Mutating a nanobody against YfcL

The target was the YfcL protein from Vibrionaceae: MIQEYEEKILDLIDAMVETASDDELFASGYLRGHISLAAADCEQEGMDEVATLKARVDESLKSNANELNPSDQVLVRNFWASLQEQAG

The starting nanobody, numbered sequentially along its chain, was: DVQLVESGGGLVQPGGSLRLSCAASGDVFSIKFAGWYRQAPGKQRELVATIALGGRTAYADSVKGRFTISRDNAKNTVYLQMNSLRPEDTAVYYCNALILSTSGVVSDYWGQGTLVTVSS

Co-folded model of the target and the binder:
């Protein structure tokens, strides 16, 4: 479940990479890292639900907002929303 | 095939410095995005620093001003310069990268990790 979702997200990122703007490339790479961290945490806790993963990614981005300036925070958040719409 | 190999870890005293390297080998066309993560004993893995192809970076709040991520595209290598090291920086450090292969496939890779110990 989560592993399949992660792969779907990576496939969507892979499809955009050659045409991505600098903003999109940064946002996709940064977000991918946080998704990977959240997925690893879910696995360690024995969780496999995509809804749980989504909540953990949201919390990770919120808790680590100081890693980014405000415009990059918006960029990453918007990109995450777009990926969820495409992946389900 | 592509592999990431970290190096440069070791034992260092508080206040010291280390430089970690993450070399991508194999069918590498370009590293689109890369990052350093760390995991201390008993803790969850955490982001340390990231760098995009265009050079844009992000840093964990705990390392800002002390650590610098950089890249050498000609060598397909990403670096983490760690200054003013503290005991709480003790962890296994992992490299992660989104890599475009020479065959045109984009994929995500993790290294095996390199241990950094900061202790008197």
């Amino acid at each position: 479940m989560i592993q399949e979702y992660e792969e779907k997200i990576l496939d969507l990122i892979d499809a955009m990479v050659e045409t991505a703007s600098d903003d999109e490339l940064f946002a996709s790479g940064y977000l991918r890292g946080h998704i990977s961290l959240a997925a690893a945490d879910c696995e360690q806790e024995g969780m496999d639900e995509v809804a749980t993963l989504k909540a953990r990614v949201d919390e990770s981005l919120k808790s680590n907002a100081n890693e980014l300036n405000p415009s990059d925070q918006v960029l990453v958040r918007n990109f995450w929303a777009s990926l969820q719409e495409q992946a389900g | 095939d592509v592999q990431l190999v970290e190096s440069g870890g070791g034992l260092v005293q508080p206040g010291g410095s280390l430089r970690l390297s993450c070399a991508a080998s194999g069918d590498v066309f370009s590293i689109k995005f890369a990052g350093w993560y760390r995991q201390a004993p008993g803790k969850q893995r955490e982001l340390v620093a990231t760098i995009a192809l265009g050079g844009r970076t992000a840093y964990a709040d705990s390392v800002k001003g002390r650590f610098t991520i950089s890249r050498d595209n000609a060598k397909n290598t990403v670096y983490l310069q760690m200054n003013s090291l503290r005991p709480e920086d003790t962890a296994v450090y992992y490299c992660n990268a989104l890599i475009l292969s020479t065959s045109g496939v984009v994929s995500d890779y993790w290294g095996q990790g390199t241990l950094v110990t900061v202790s008197s």

All structures and binding outcomes here were predictions, with no experimental measurements behind them.

1. With Phe33→Ser and Leu98→Lys, the nanobody was predicted to bind far worse than the starting design. In CDR1, Phe33 had rested against target Phe26, Gly29 and Tyr30, while Leu98 in CDR3 had only grazed the target. The variant could not be placed reliably. Losing the ring or adding a positive charge near target Arg32 could each have hurt, and neither mutation was kept.

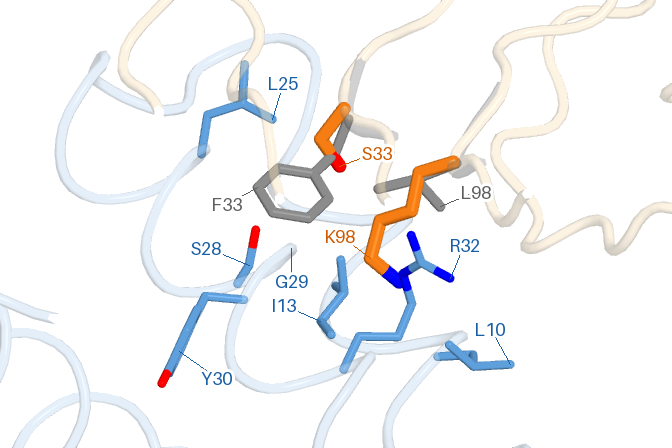
Phe33→Ser and Leu98→Lys overlaid on the earlier pose, with old side chains gray, new ones orange and target residues, including Gly29, Tyr30 and Arg32, blue. Throughout, dashed lines are the polar contacts of just the one model drawn; the text counts only contacts that most of the models share.

2. Per the model, binding after Phe33→Leu and Asp108→Asn fell far below that of the starting design. No convincing complex emerged. Leucine kept position 33 hydrophobic but lacked the flat ring, and asparagine removed the charge behind the salt bridge from CDR3 Asp108 to target Arg32, so either could have been responsible.

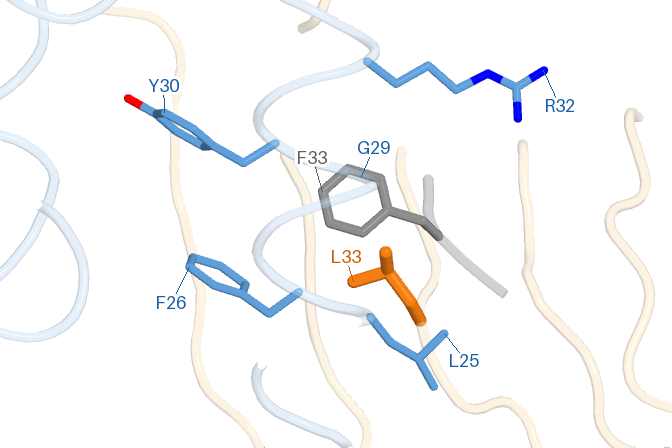
Phe33→Leu beside target Phe26, Gly29 and Tyr30.

3. Under Ala52→Ser and Leu100→Lys, predicted affinity hardly moved. In CDR2, Ser52 kept alanine's contact with target Phe26 and added a hydrogen bond to target Asp22. In CDR3, Lys100 formed a salt bridge with target Glu18, where leucine had lacked a steady partner. These polar contacts may only have repaid the cost of shedding water, and the starting design stayed.

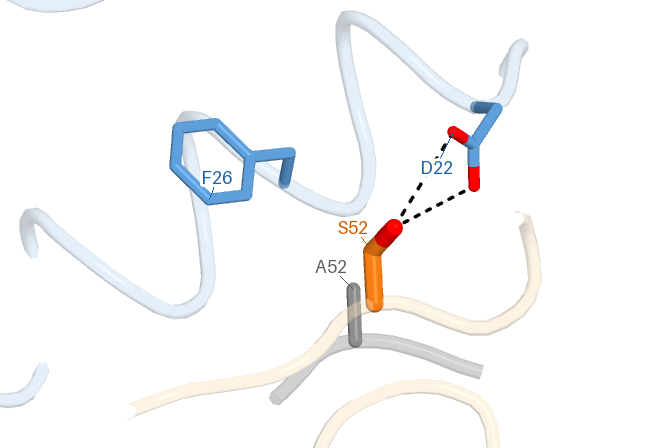
Ala52→Ser with target Asp22 and Phe26.

4. When Phe33→Thr and Asp108→Tyr were made, the nanobody was expected to bind far worse. Its position on the target became uncertain. Threonine was probably too small to replace the ring against target Phe26 and Tyr30, and tyrosine offered target Arg32 no negative charge. Both were discarded.

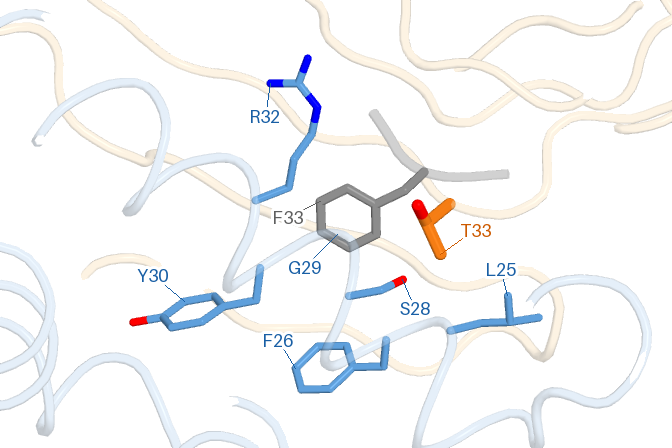
Phe33→Thr near target Phe26, Gly29, Tyr30 and Arg32.

5. Modelled binding after Tyr59→Asp and Gly104→Ala stayed about level with the starting design, which was retained. Before and after, CDR2 position 59 only brushed the target around Glu67, and CDR3 position 104 only brushed target Glu18. Both seemed too peripheral for these substitutions to matter much.

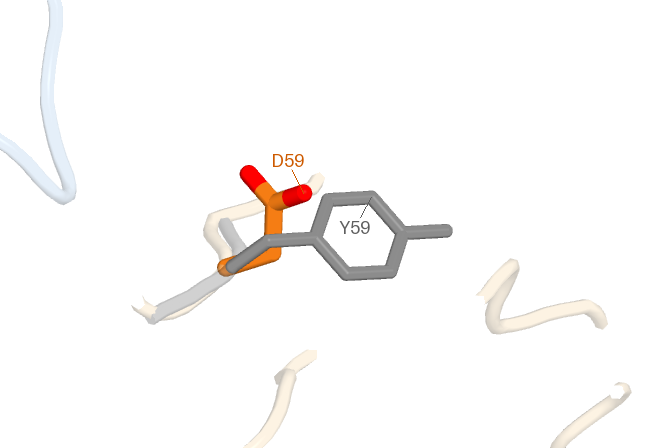
Tyr59→Asp, with no target residue close enough to draw.

6. Under Lys32→Leu and Ala52→Ser, predicted affinity rose sharply, making this the best design so far. Binder position 32 in CDR1 still lay against target Val17, and position 52 against target Phe26. Elsewhere, binder Leu47 met target Glu67, binder Arg56 gained a salt bridge to target Asp22, and the backbone of binder Val106 hydrogen-bonded to target Asp14. Leucine plausibly suited the nonpolar valine better than lysine had, and Ser52 had brought no net gain in variant 3, but neither mutation was tested alone.

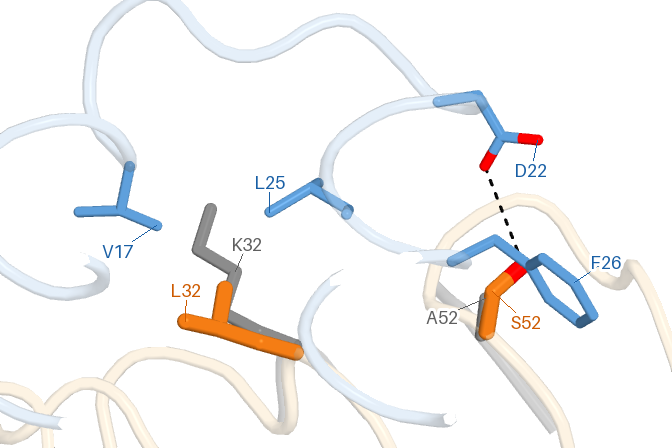
Lys32→Leu and Ala52→Ser with target Val17, Asp22, Leu25 and Phe26.

7. With Gly54→Asp and Asp108→Leu, the nanobody was predicted to bind worse than variant 6. The backbone of CDR2 Gly54 had hydrogen-bonded to target Asp22, whereas aspartate put a like charge beside it, and binder Arg56 lost its bridge to that residue. Leu108 still touched target Arg32 but could not pair with its charge, and binder Asn96 lost its hydrogen bond there. Both mutations appeared to spoil the charge matching.

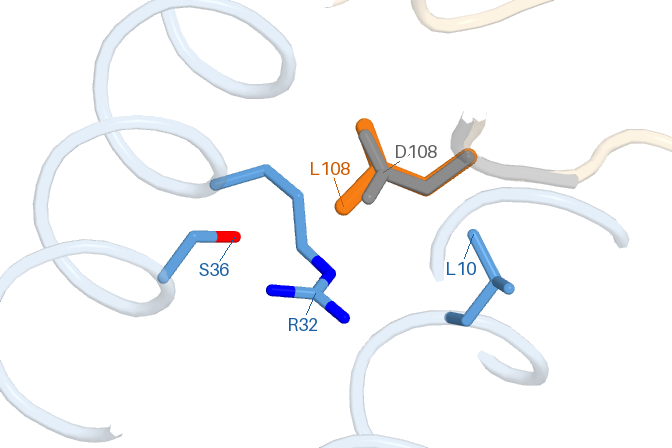
Asp108→Leu with target Leu10, Arg32 and Ser36.

8. Computed binding after Phe33→Ile and Asp108→Leu dropped far below variant 6, with no dependable binding arrangement. Leu108 had still allowed a defined complex in variant 7, which cast suspicion on isoleucine. Its branched side chain probably fitted poorly where the ring had lain over target Gly29.

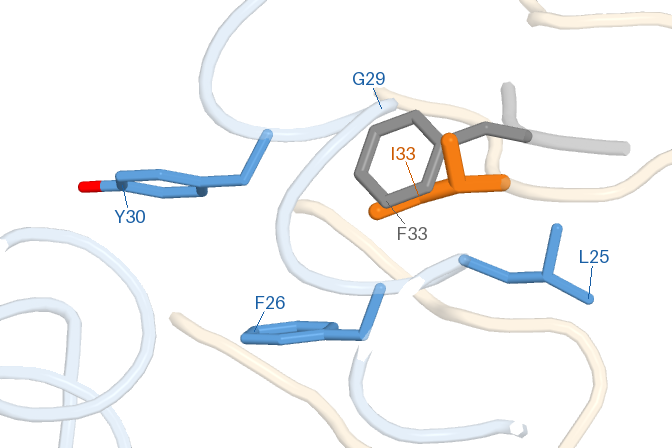
Phe33→Ile beside target Leu25, Phe26, Gly29 and Tyr30.

9. Under Leu53→Arg and Ser107→Arg, predicted affinity moved upward, and both were carried forward into the best design so far. In CDR3, Ser107 had made no lasting contact, but arginine reached target Asp11 and formed a salt bridge. CDR2 position 53 merely skimmed target Leu25 with either side chain, and binder Asn96 lost its hydrogen bond to target Arg32. The new bridge was the likeliest explanation, although both added charges may have suited this acidic target.

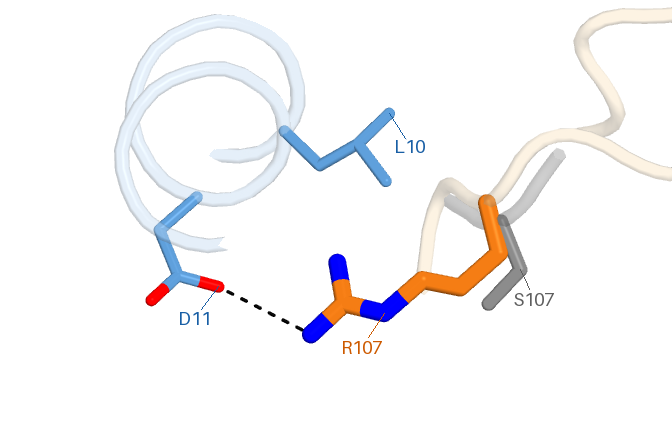
Ser107→Arg with target Leu10 and Asp11.

10. Once Thr50→Tyr and Tyr59→Arg were made in CDR2, the nanobody was expected to bind far worse than variant 9. Thr50 had only grazed target Tyr30, whereas tyrosine pressed against both it and target Phe26. Arg59 stayed marginal. Binder Phe33 lost its contact with target Phe26, binder Leu47 left target Glu67, and binder Arg56 lost its bridge to target Asp22. The added bulk seemed to displace more valuable interactions.

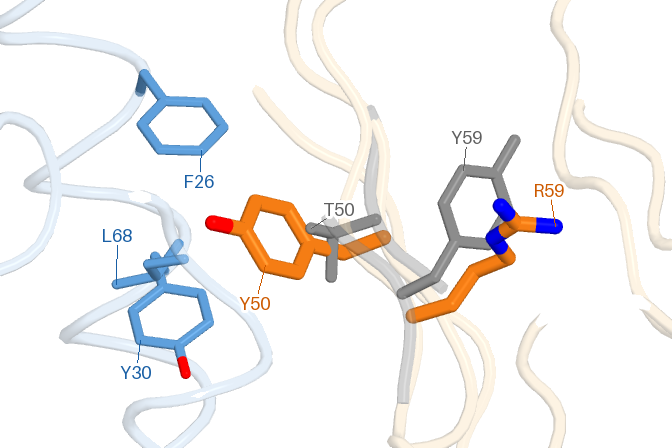
Thr50→Tyr and Tyr59→Arg with target Phe26, Tyr30 and Leu68.

11. Per the model, binding after Phe33→Leu and Tyr59→Leu fell steeply from the best design so far, and no trustworthy complex was found. Binder Tyr59 had made only glancing contact with target Asn66 and Glu67 and had been replaceable in variant 5, so the missing ring at position 33 was the more probable cause.

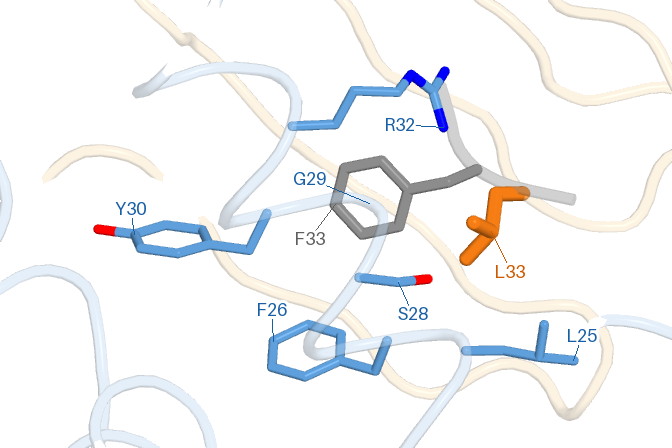
Phe33→Leu near target Phe26, Ser28, Gly29 and Tyr30.

12. Under Leu32→Ser and Gly104→Glu, predicted affinity declined, so variant 9 stayed. Serine kept little of leucine's contact with target Val17, and Glu104 sat against the like-charged target Glu18. Binder Arg107 also lost its bridge to target Asp11. New CDR2 contacts, including a hydrogen bond from Ser52 to target Asp22, apparently could not compensate.

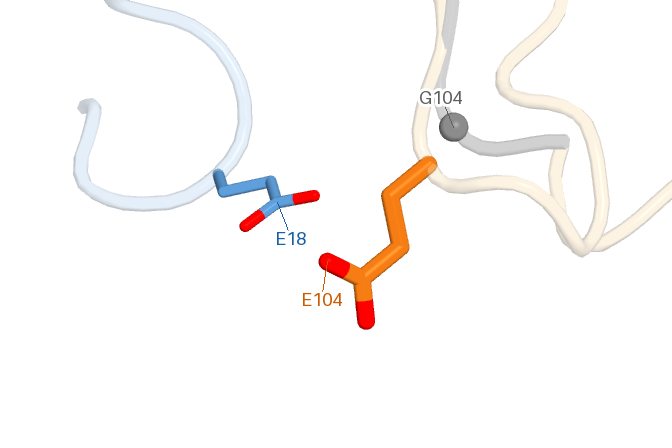
Gly104→Glu beside target Glu18.

13. With Val106→Gly and Arg107→Lys, the nanobody was predicted to bind far worse, and both were dropped. It had no well-defined placement. Glycine removed the CDR3 side chain that had lain against target Asp14 and Val17 and may have loosened the loop. Lysine kept the charge but might have reached target Asp11 less well.

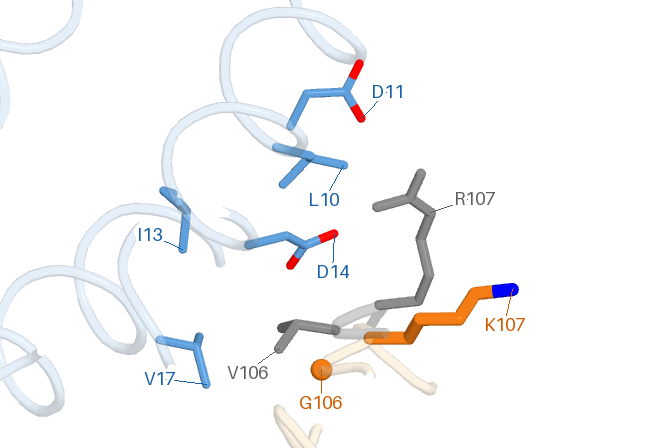
Val106→Gly and Arg107→Lys with target Asp11, Asp14 and Val17.

14. Modelled binding after Phe33→His and Tyr59→Asn was about the same as for variant 9, which was retained. His33 preserved the packing against target Phe26 and Gly29 and hydrogen-bonded to the backbone of target Tyr30. Asn59 turned a marginal contact into a backbone-to-backbone hydrogen bond with target Glu67. This suggested that a flat ring mattered more than hydrophobicity at position 33, although Asn59 could have masked a loss.

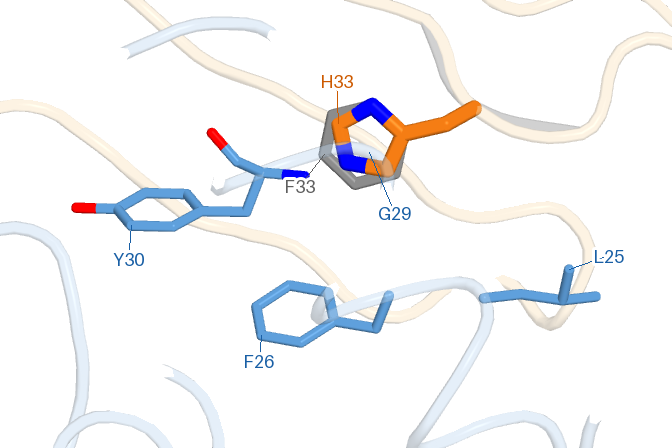
Phe33→His with target Leu25, Phe26, Gly29 and Tyr30.

15. Under Arg53→Tyr and Arg56→Lys, computed affinity fell far below variant 9, and the binding geometry became uncertain. Arg53 had only skimmed target Leu25, but CDR2 Arg56 had bridged target Asp22, Asp23 and Asp72 while leaning on target Phe26. Lysine probably could not span that acidic cluster as arginine's broad guanidinium group had, though Tyr53 may have contributed too.

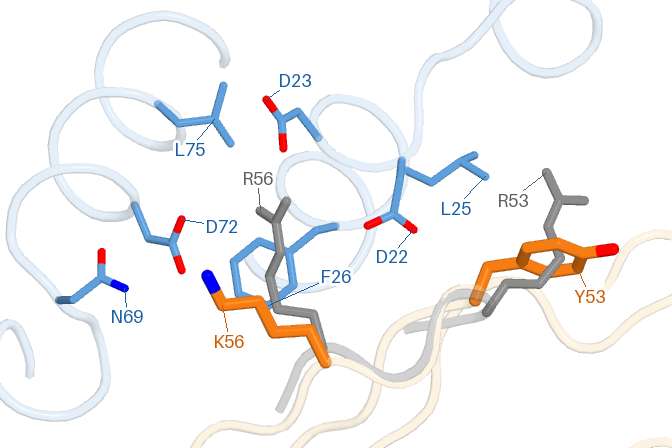
Arg53→Tyr and Arg56→Lys overlaid on the earlier pose, with target Asp22, Asp23, Leu25, Phe26 and Asp72.

16. When Ser52→Ile and Val105→Asn were made, the nanobody was expected to bind far worse than the best design so far. Ile52 kept serine's contact with target Phe26 but also pressed on target Asp22. Binder Arg56 lost its bridge to that aspartate and its packing against target Asp23, and binder Lys64 lost its hydrogen bond to target Asn66. CDR3 position 105 remained peripheral, so crowding at 52 seemed the likelier cause.

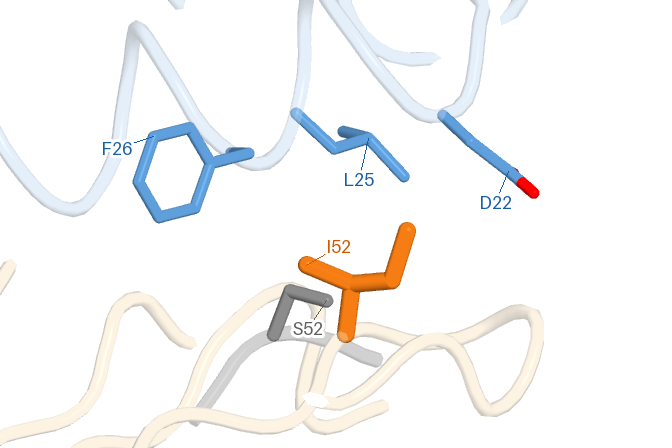
Ser52→Ile with target Asp22, Leu25 and Phe26.

17. Per the model, binding after Ser52→Arg and Leu98→Ile dropped sharply relative to variant 9, leaving no credible complex. Despite the acidic target residues nearby, arginine probably lacked room where serine had met target Phe26. Binder Leu98 had made only light contacts, but an effect of isoleucine on CDR3 shape could not be excluded.

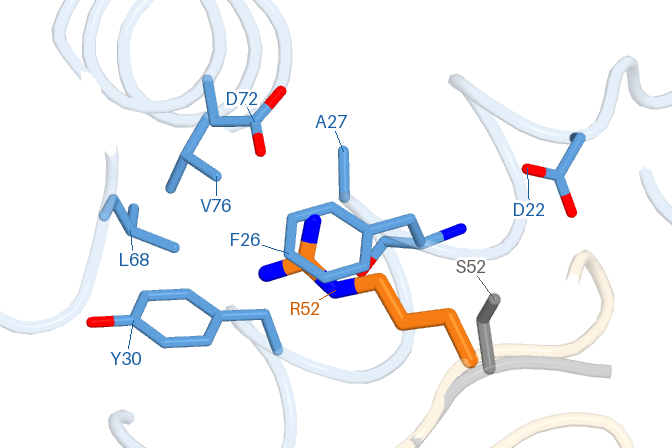
Ser52→Arg overlaid on the earlier pose, with target Asp22, Phe26, Tyr30 and Asp72.

18. Under Thr50→Leu and Arg107→Ile, predicted affinity moved downward, and neither was kept. Leu50 made fuller contact with target Tyr30 than threonine had, but Ile107 gave up the salt bridge to target Asp11 and found no other steady partner. That fitted a useful role for the bridge, although extra bulk at 50 may also have cost something.

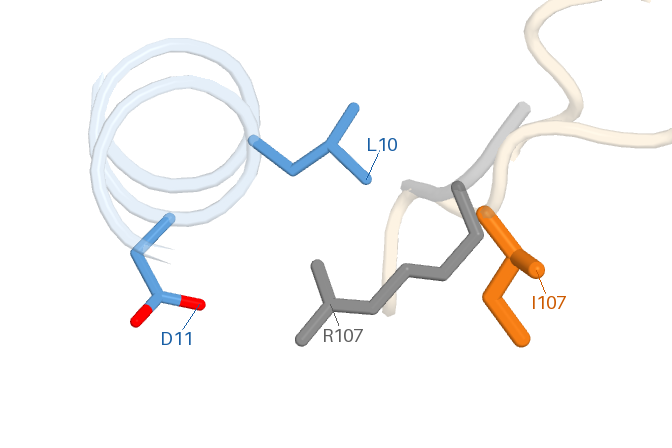
Arg107→Ile with target Leu10 and Asp11.

The best design overall was variant 9, carrying Lys32→Leu, Ala52→Ser, Leu53→Arg and Ser107→Arg. It had a confidently modelled interface and was predicted to bind far better than the start. Its sequence was: DVQLVESGGGLVQPGGSLRLSCAASGDVFSILFAGWYRQAPGKQRELVATISRGGRTAYADSVKGRFTISRDNAKNTVYLQMNSLRPEDTAVYYCNALILSTSGVVRDYWGQGTLVTVSS

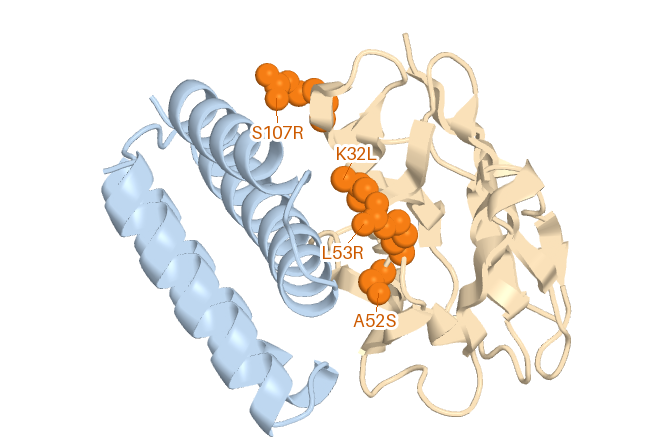
The final complex, with the target pale blue, the binder pale orange and side chains that differ from the start as orange spheres.

Taken together, the predictions favored a flat ring at binder position 33 against target Phe26, Gly29 and Tyr30, with histidine a possible alternative to phenylalanine. They also favored nonpolar side chains, binder Leu32 and Val106, against target Val17. Around these they favored matched charges: binder Arg56 at target Asp22, Asp23 and Asp72, binder Arg107 at target Asp11, and binder Asp108 at target Arg32. Framework contacts, such as binder Tyr37 and Arg45 on target Leu37, completed the interface but were never mutated.

The predictions disfavored nonaromatic residues at binder position 33, glycine at 106, lysine at 56, and acidic residues at 54 or 104, which faced acidic target residues. Binder positions 50 and 52 fared best when small, even though larger side chains could add contacts there. Because every variant paired its mutations, these preferences for individual positions remained inferences.